Designing a minibinder against gamma-hexachlorocyclohexane dehydrochlorinase

The binder covers a stretch of β-sheet on bacterial gamma-hexachlorocyclohexane dehydrochlorinase, where exposed valines lie among charged side chains, and reaches a neighboring loop. All structures and outcomes here come from a structural model and, however plausible, remain unverified predictions.

Target sequence: MATEAGRRPSADRLDRVESSLAITQLPSRYAMALDARDLDTLVALFVDDVDAGAEGRGSDALKRWYDRVLRRFYRSIHLICGHQFDFVDADHATGSVYCRAEHEDGDGWFVITMRYDDVYERRNGQWCFVKRREHPWYSVDVTERPGPEFMRWPTDVRLRAAMPQRMPTWRAFWADGDPALPERLSARP

Starting binder, 67 residues: MTLEEFEEKFLKGEVGLEVLSDEQVAEIFNDPELIEKYKELFKKNGYPFWVLIHLAKQRGIDTSKAE

At the start, the binder's Tyr47, Pro48, Trp50, Val51 and His54 lie across the sheet, around the target's Val88, Val119 and Val130. Binder residues Phe10, Val15 and Asn45 meet the target's Arg133, and binder Glu14 reaches target Arg166. Each trial changes the running best, initially this starting design, and is compared with it.

Phe10Ile/Tyr47Phe underperforms badly in silico. Phe10, in the binder's first helix, rests on the target's Arg133, while Tyr47, in a loop, lies against the target's Val119, Lys131 and Arg133. The changes remove an aromatic face and a hydroxyl, both reasonable partners for arginine, but the variant cannot be placed reliably enough to show which matters.

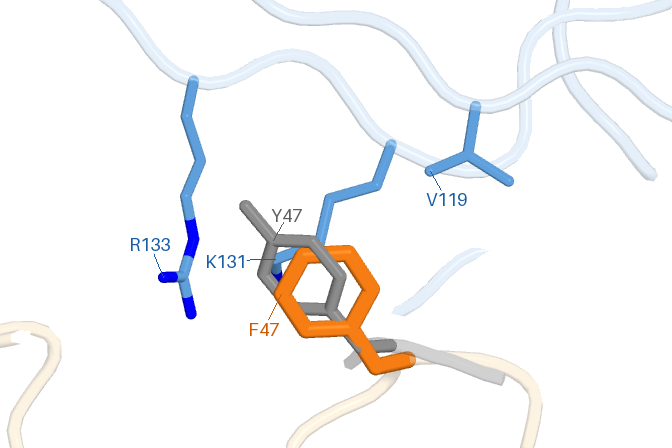
Tyr47Phe beside target Val119, Lys131 and Arg133, with the old side chain gray, the new one orange and the target's residues blue. In every panel, a dashed line is a polar contact in that particular model; some don't hold up in repeat predictions, and the text doesn't count them.

Lys43Val/His54Arg comes out far behind in the prediction. Lys43, in the third helix, only grazes the target's Arg57, whereas His54, in the fourth, sits on the target's Val88. Valine favors helices less than lysine does, and a flexible arginine may cover Val88 poorly, though no dependable binding mode emerges to check either idea.

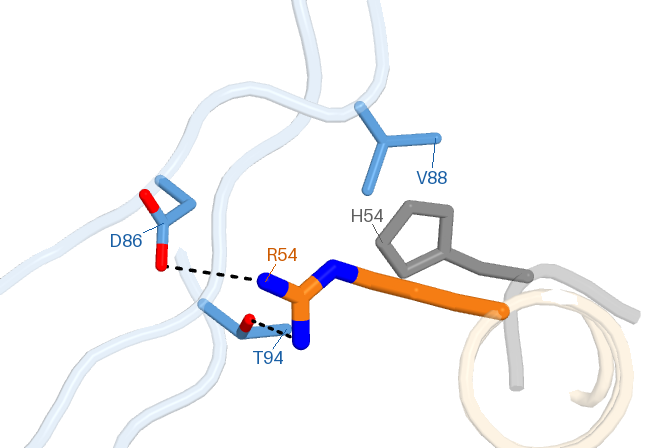
His54Arg with target Asp86, Val88 and Thr94.

Lys44His/Asn45Glu/Trp50Phe is predicted to destabilize the complex severely. Binder Lys44 hardly meets the target, but Asn45 hydrogen-bonds to target Lys131 and Arg133. Trp50 spreads over the target's Val88, His92, Ala93, Thr94 and Val119 and hydrogen-bonds to Glu121. Phenylalanine is smaller and lacks the indole NH, making it a likely culprit, although the variant's placement is uncertain and the changes cannot be separated.

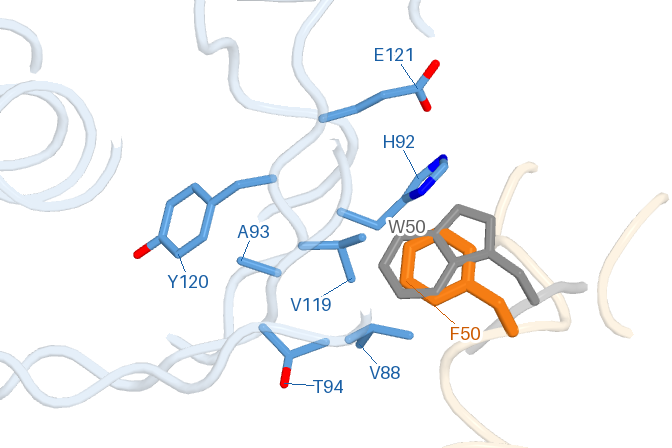
Trp50Phe among target Val88, His92, Thr94, Val119 and Glu121.

With Glu14Arg/Gly46Ser, the binder underperforms in silico and has no convincing position on the target. Both changes fall in loops. Glu14 makes a backbone hydrogen bond to the target's Arg166, so arginine here could bring like charges together. Gly46 skims the target's Asp51, Val130 and Lys131, and may allow a turn that serine makes less easily.

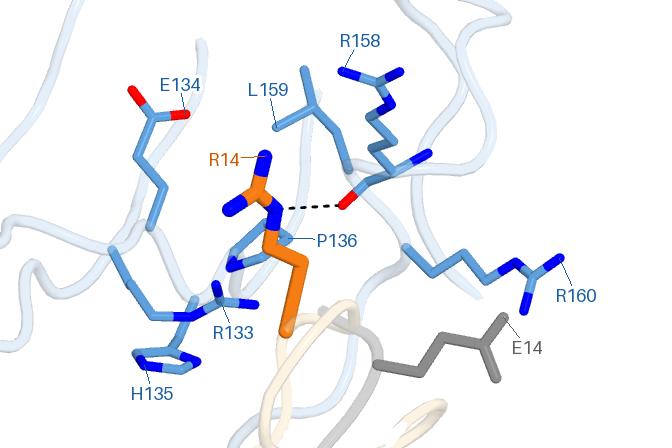
Glu14Arg near target Arg133, His135, Arg158 and Arg160.

Asn45Gln/Pro48Val falls far behind in the prediction. Glutamine lengthens the side chain that hydrogen-bonds to the target's Arg133, and valine replaces a ring nestled against the target's Val119 and Val130. Valine is still nonpolar but lacks proline's hold on the backbone. That may matter, though the new contacts are too uncertain to read.

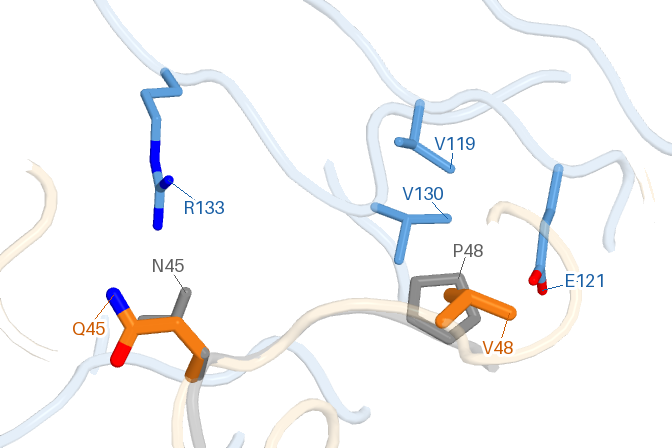
Pro48Val and Asn45Gln, laid onto the earlier design's pose, with target Val119, Glu121, Val130 and Arg133.

For Phe10Lys/Glu18Asp/Tyr47Lys, the prediction is a strongly destabilized complex with no settled arrangement. Binder Glu18, in a loop, only brushes the target's Arg166 and Pro168. The other changes swap aromatic rings for positive charges beside the target's Arg133, plausibly replacing packing with repulsion.

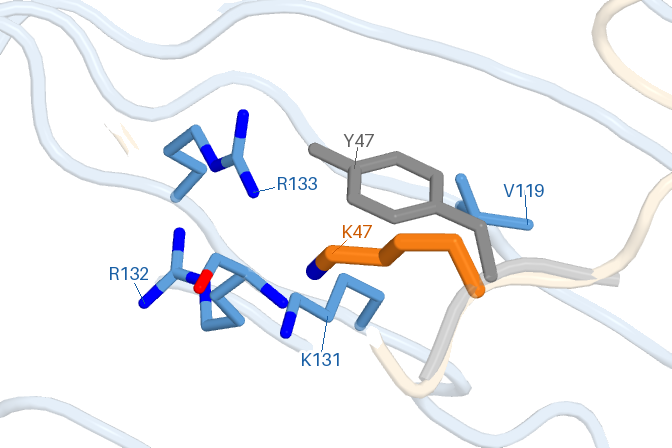
Tyr47Lys, laid onto the earlier design's pose, with target Val119, Lys131 and Arg133.

Gly46Glu/Pro48Asp underperforms by a wide margin in silico. The model finds no clear fit, but the original contacts suggest why: one new carboxylate would sit near the target's Asp51, and the other would face the target's nonpolar Val119 and Val130. The loop also loses both its glycine and its proline.

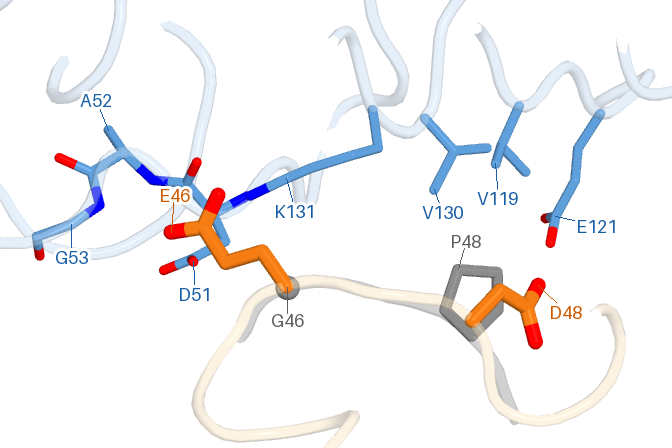
Pro48Asp and Gly46Glu, laid onto the earlier design's pose, with target Asp51, Val119, Glu121 and Val130.

Gly13Gln/Lys44Gln/Pro48Ile also lands far behind in the prediction, without a trustworthy docked structure. Binder Gly13 and Lys44 have only glancing contact with the target's Arg133 and Asp51, respectively. Isoleucine keeps position 48 hydrophobic, as valine did, which hints that proline's shape counts, though losing the loop glycine could also hurt. The starting design remains the running best.

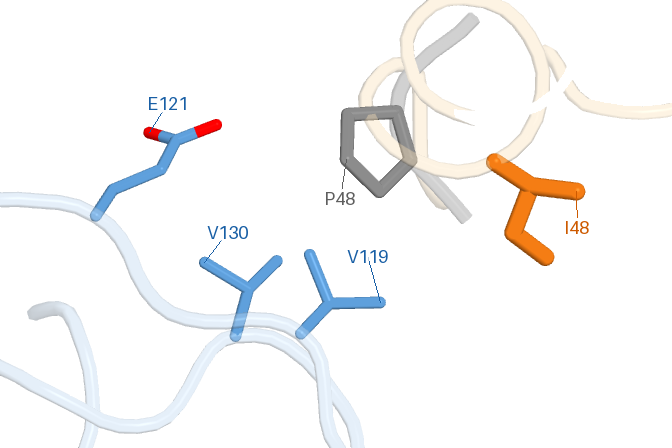
Pro48Ile, laid onto the earlier design's pose, with target Val119, Glu121 and Val130.

Val15Asp/Asn45Ser outperforms the starting design in silico. Loop residue 15 keeps its backbone hydrogen bond to the target's Arg133 and, as aspartate, also lies against the target's Arg166 and forms a salt bridge with it. Ser45 retains the backbone bond to target Lys131 but gives up the bond to Arg133. The new charge pair is the likelier source of the gain, and both changes are carried forward.

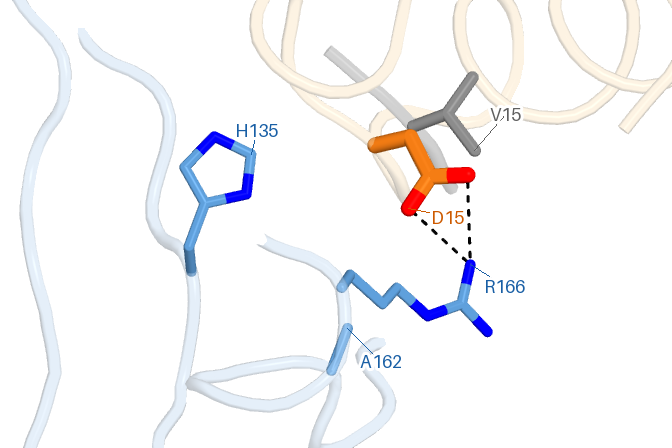
Val15Asp with target His135, Ala162 and Arg166.

Lys9Ala/Gly46Phe/Tyr47Glu comes out behind the new running best in the prediction. Ala9 removes a positive charge near the target's Arg166, Phe46 leans on target Asp51 and Arg57, and Glu47 forms a salt bridge with target Arg133. However, tyrosine's packing on the sheet disappears, and binder Trp50 loses its hydrogen bond and packing with target Glu121. The new contacts, including some elsewhere, apparently fail to compensate.

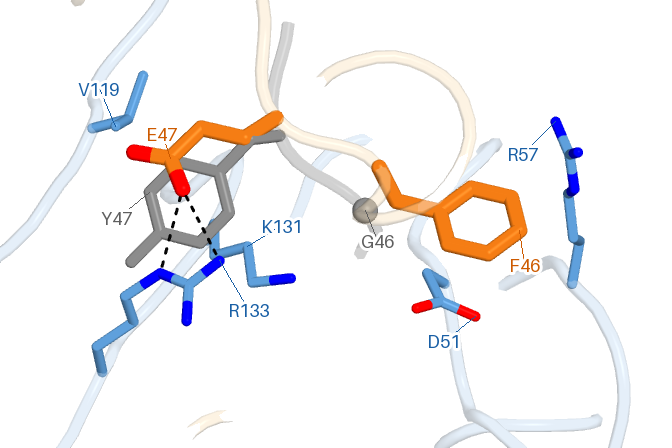
Tyr47Glu and Gly46Phe with target Asp51, Arg57, Val119, Lys131 and Arg133.

Glu14Asp/Gly16Phe/Lys44Glu is predicted to stabilize the complex. Loop residue Gly16 scarcely reaches the target's His135, whereas Phe16 settles against His135, Ala162, Met163, Arg166 and Met167. Burying a ring on this partly nonpolar patch probably supplies the benefit, since positions 14 and 44 touch the target only lightly before and after. Binder Trp50 loses its packing on target Glu121. All three changes join the running best.

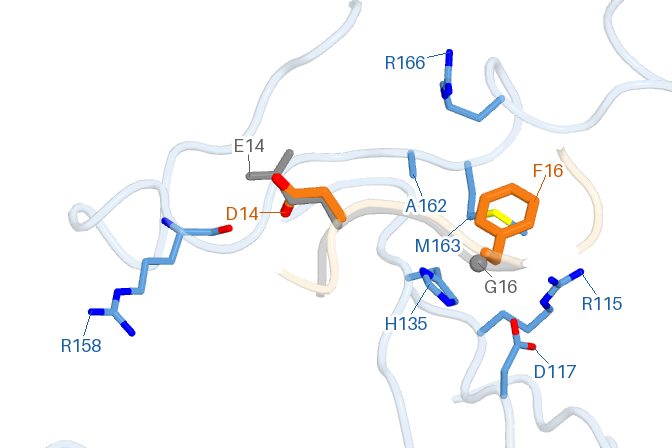
Gly16Phe and Glu14Asp with target His135, Arg158, Ala162, Met163 and Arg166.

Phe16Trp/Pro48Ala underperforms the running best heavily in silico. Despite its size, Trp16 keeps only the target's His135, Ala162 and Met167, losing Met163 and Arg166. Ala48 no longer packs on the target's Val119 and Val130, and binder Tyr47 comes away from target Arg133. Both patches seem to fit less well, and either could drive the loss.

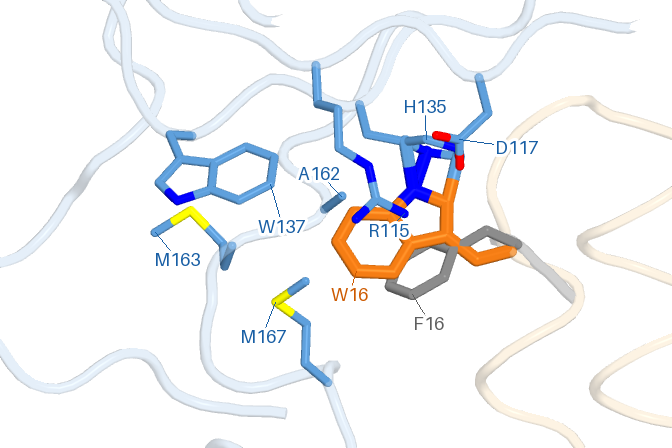
Phe16Trp with target His135, Ala162, Met163 and Met167.

Phe10Tyr/Glu44Asp/Val51Leu ends up far behind in the prediction, and the binder shifts on the target. Tyr10 loses the packing and backbone hydrogen bond that Phe10 has with target Arg133. Leu51, in the fourth helix, merely brushes target Val119, on which valine sits firmly, and Asp44 stays peripheral. The larger side chains may push the binder out of register, as its Phe16 also leaves the target's His135 and Met163.

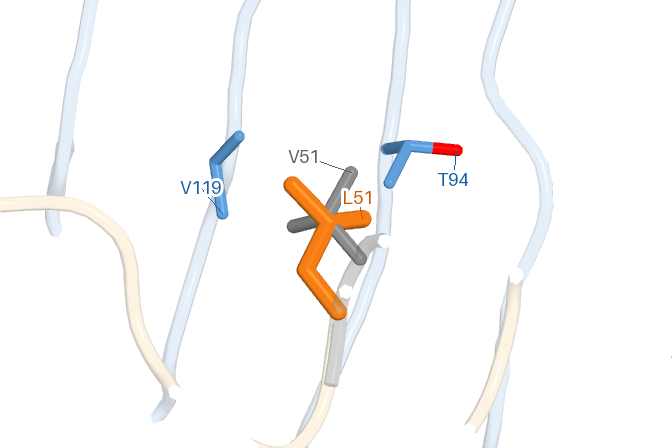
Val51Leu with target Thr94 and Val119.

Phe10Trp/Glu18Arg is predicted to destabilize the complex. Trp10 preserves both kinds of contact with the target's Arg133, so suspicion falls on position 18. In the running best, Glu18 forms a salt bridge with target Arg115, despite lying near target Asp117. Arg18 forfeits that bridge and only grazes target Pro168, while binder Phe16 loses its packing on target Arg166.

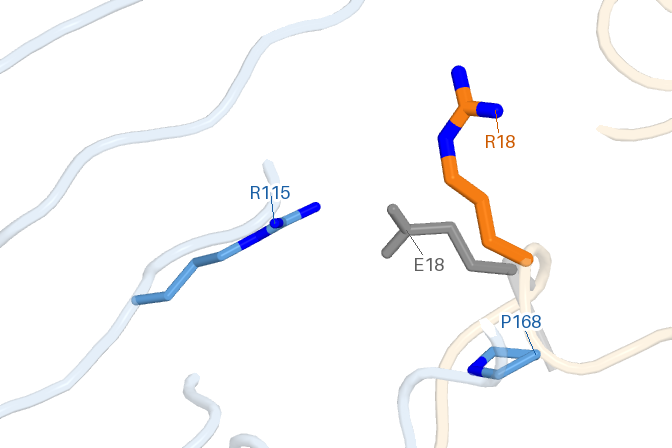
Glu18Arg with target Arg115 and Pro168.

Phe16Gly/Ser45Asn, which restores two starting residues, underperforms in silico. Asn45 makes the same backbone hydrogen bond to target Lys131 as serine, but Gly16 leaves the patch around the target's His135, Met163 and Met167 largely uncovered. Gains elsewhere, such as a hydrogen bond from binder Tyr47 to target Arg133, do not make up the difference. This supports the inference that the Phe16 ring is valuable.

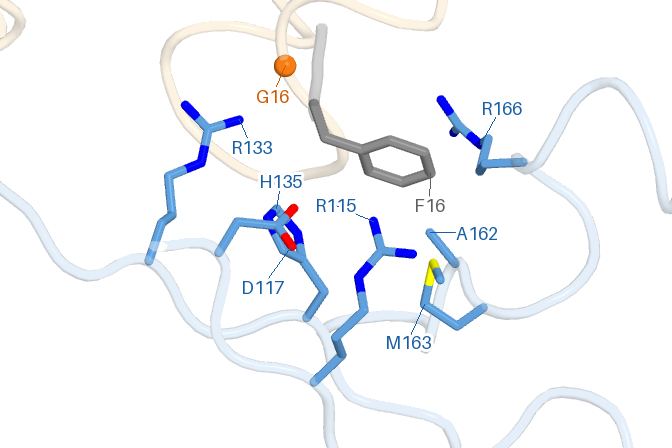
Phe16Gly with target His135, Ala162, Met163 and Arg166.

Val19Asp/Glu27Lys comes out ahead in the prediction. Loop residue 19 trades packing on the target's Arg166 for a salt bridge with it. Binder Asp14 gains a salt bridge and a backbone hydrogen bond to the same arginine. At target Arg133, binder Gly13 gains a backbone bond, while Phe10 and Asp15 lose theirs and Phe10 stops packing. Position 27, in the second helix, has no lasting target contact in either form, so charge pairing at Arg166 is the likelier explanation. Both changes are kept.

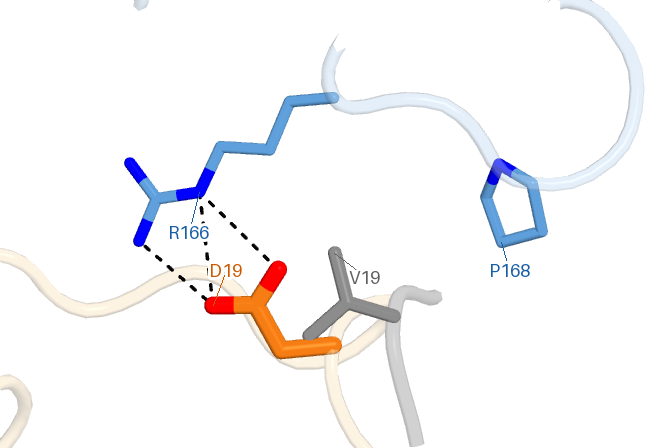
Val19Asp with target Arg166 and Pro168.

With Gly13Ala/His54Asp, the design falls behind the running best in the prediction. Ala13 loses the backbone hydrogen bond to target Arg133, and binder Asp14 loses its salt bridge with target Arg166, suggesting that the added methyl disturbs the loop. Asp54 still rests on target Val88, but a carboxylate is a poor match for that nonpolar surface and may share the blame.

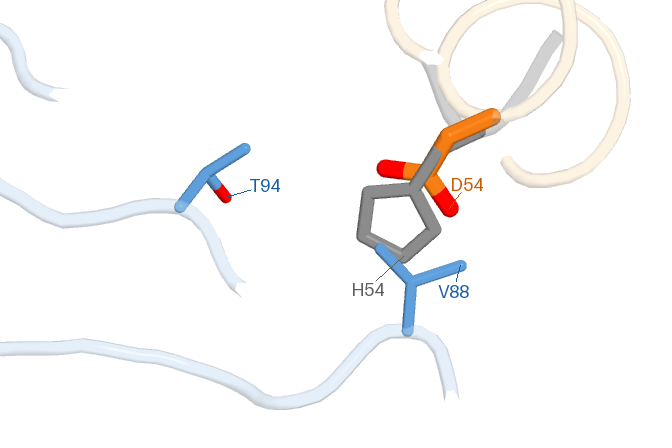
His54Asp with target Val88 and Thr94.

The best design overall carries Glu14Asp/Val15Asp/Gly16Phe/Val19Asp/Glu27Lys/Lys44Glu/Asn45Ser. It far outperforms the starting design in silico, and its interface is modelled with confidence.

Final binder: MTLEEFEEKFLKGDDFLEDLSDEQVAKIFNDPELIEKYKELFKESGYPFWVLIHLAKQRGIDTSKAE

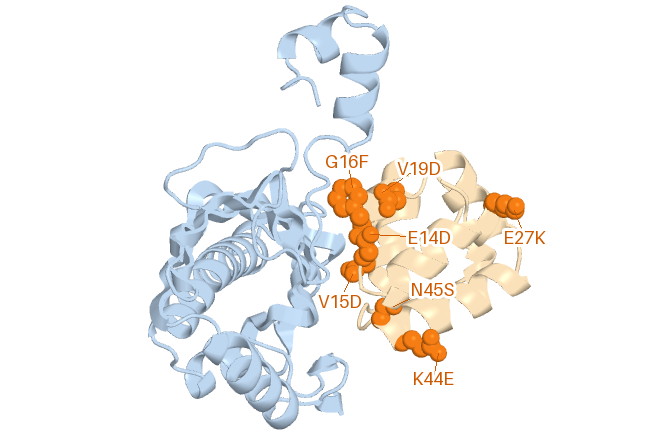
The whole final complex, with the target pale blue, the binder pale orange and the side chains that differ from the start as orange spheres.

On this target, the predictions favor an acidic binder loop with a phenylalanine at its center. In the final model, the binder's Asp14 and Asp19 pair with target Arg166, Asp15 with Arg133, and Glu18 with Arg115. Binder Phe16 covers the target's His135, Met163, Arg166 and Met167, and Gly13 lends its backbone to target Arg133.

On the sheet, the predictions favor keeping the original packing. Binder Trp50 spans the target's Val88 to Val119 surface and hydrogen-bonds to Glu121, binder Tyr47, Pro48 and Val51 gather around target Val119, and binder His54 covers target Val88. Binder Ser45 and Gly46 make backbone hydrogen bonds to target Lys131 and Asp51, respectively.

The predictions disfavor new positive charges facing the target's arginines, acids on its valines, bulkier residues at binder positions 16 and 51, and replacement of the binder's Gly13, Gly46 or Pro48. Every variant that alters Phe10 also falls behind, even though that residue no longer packs on the target in the final model. Because every trial combines changes, these preferences are inferences and no single change is shown to be responsible.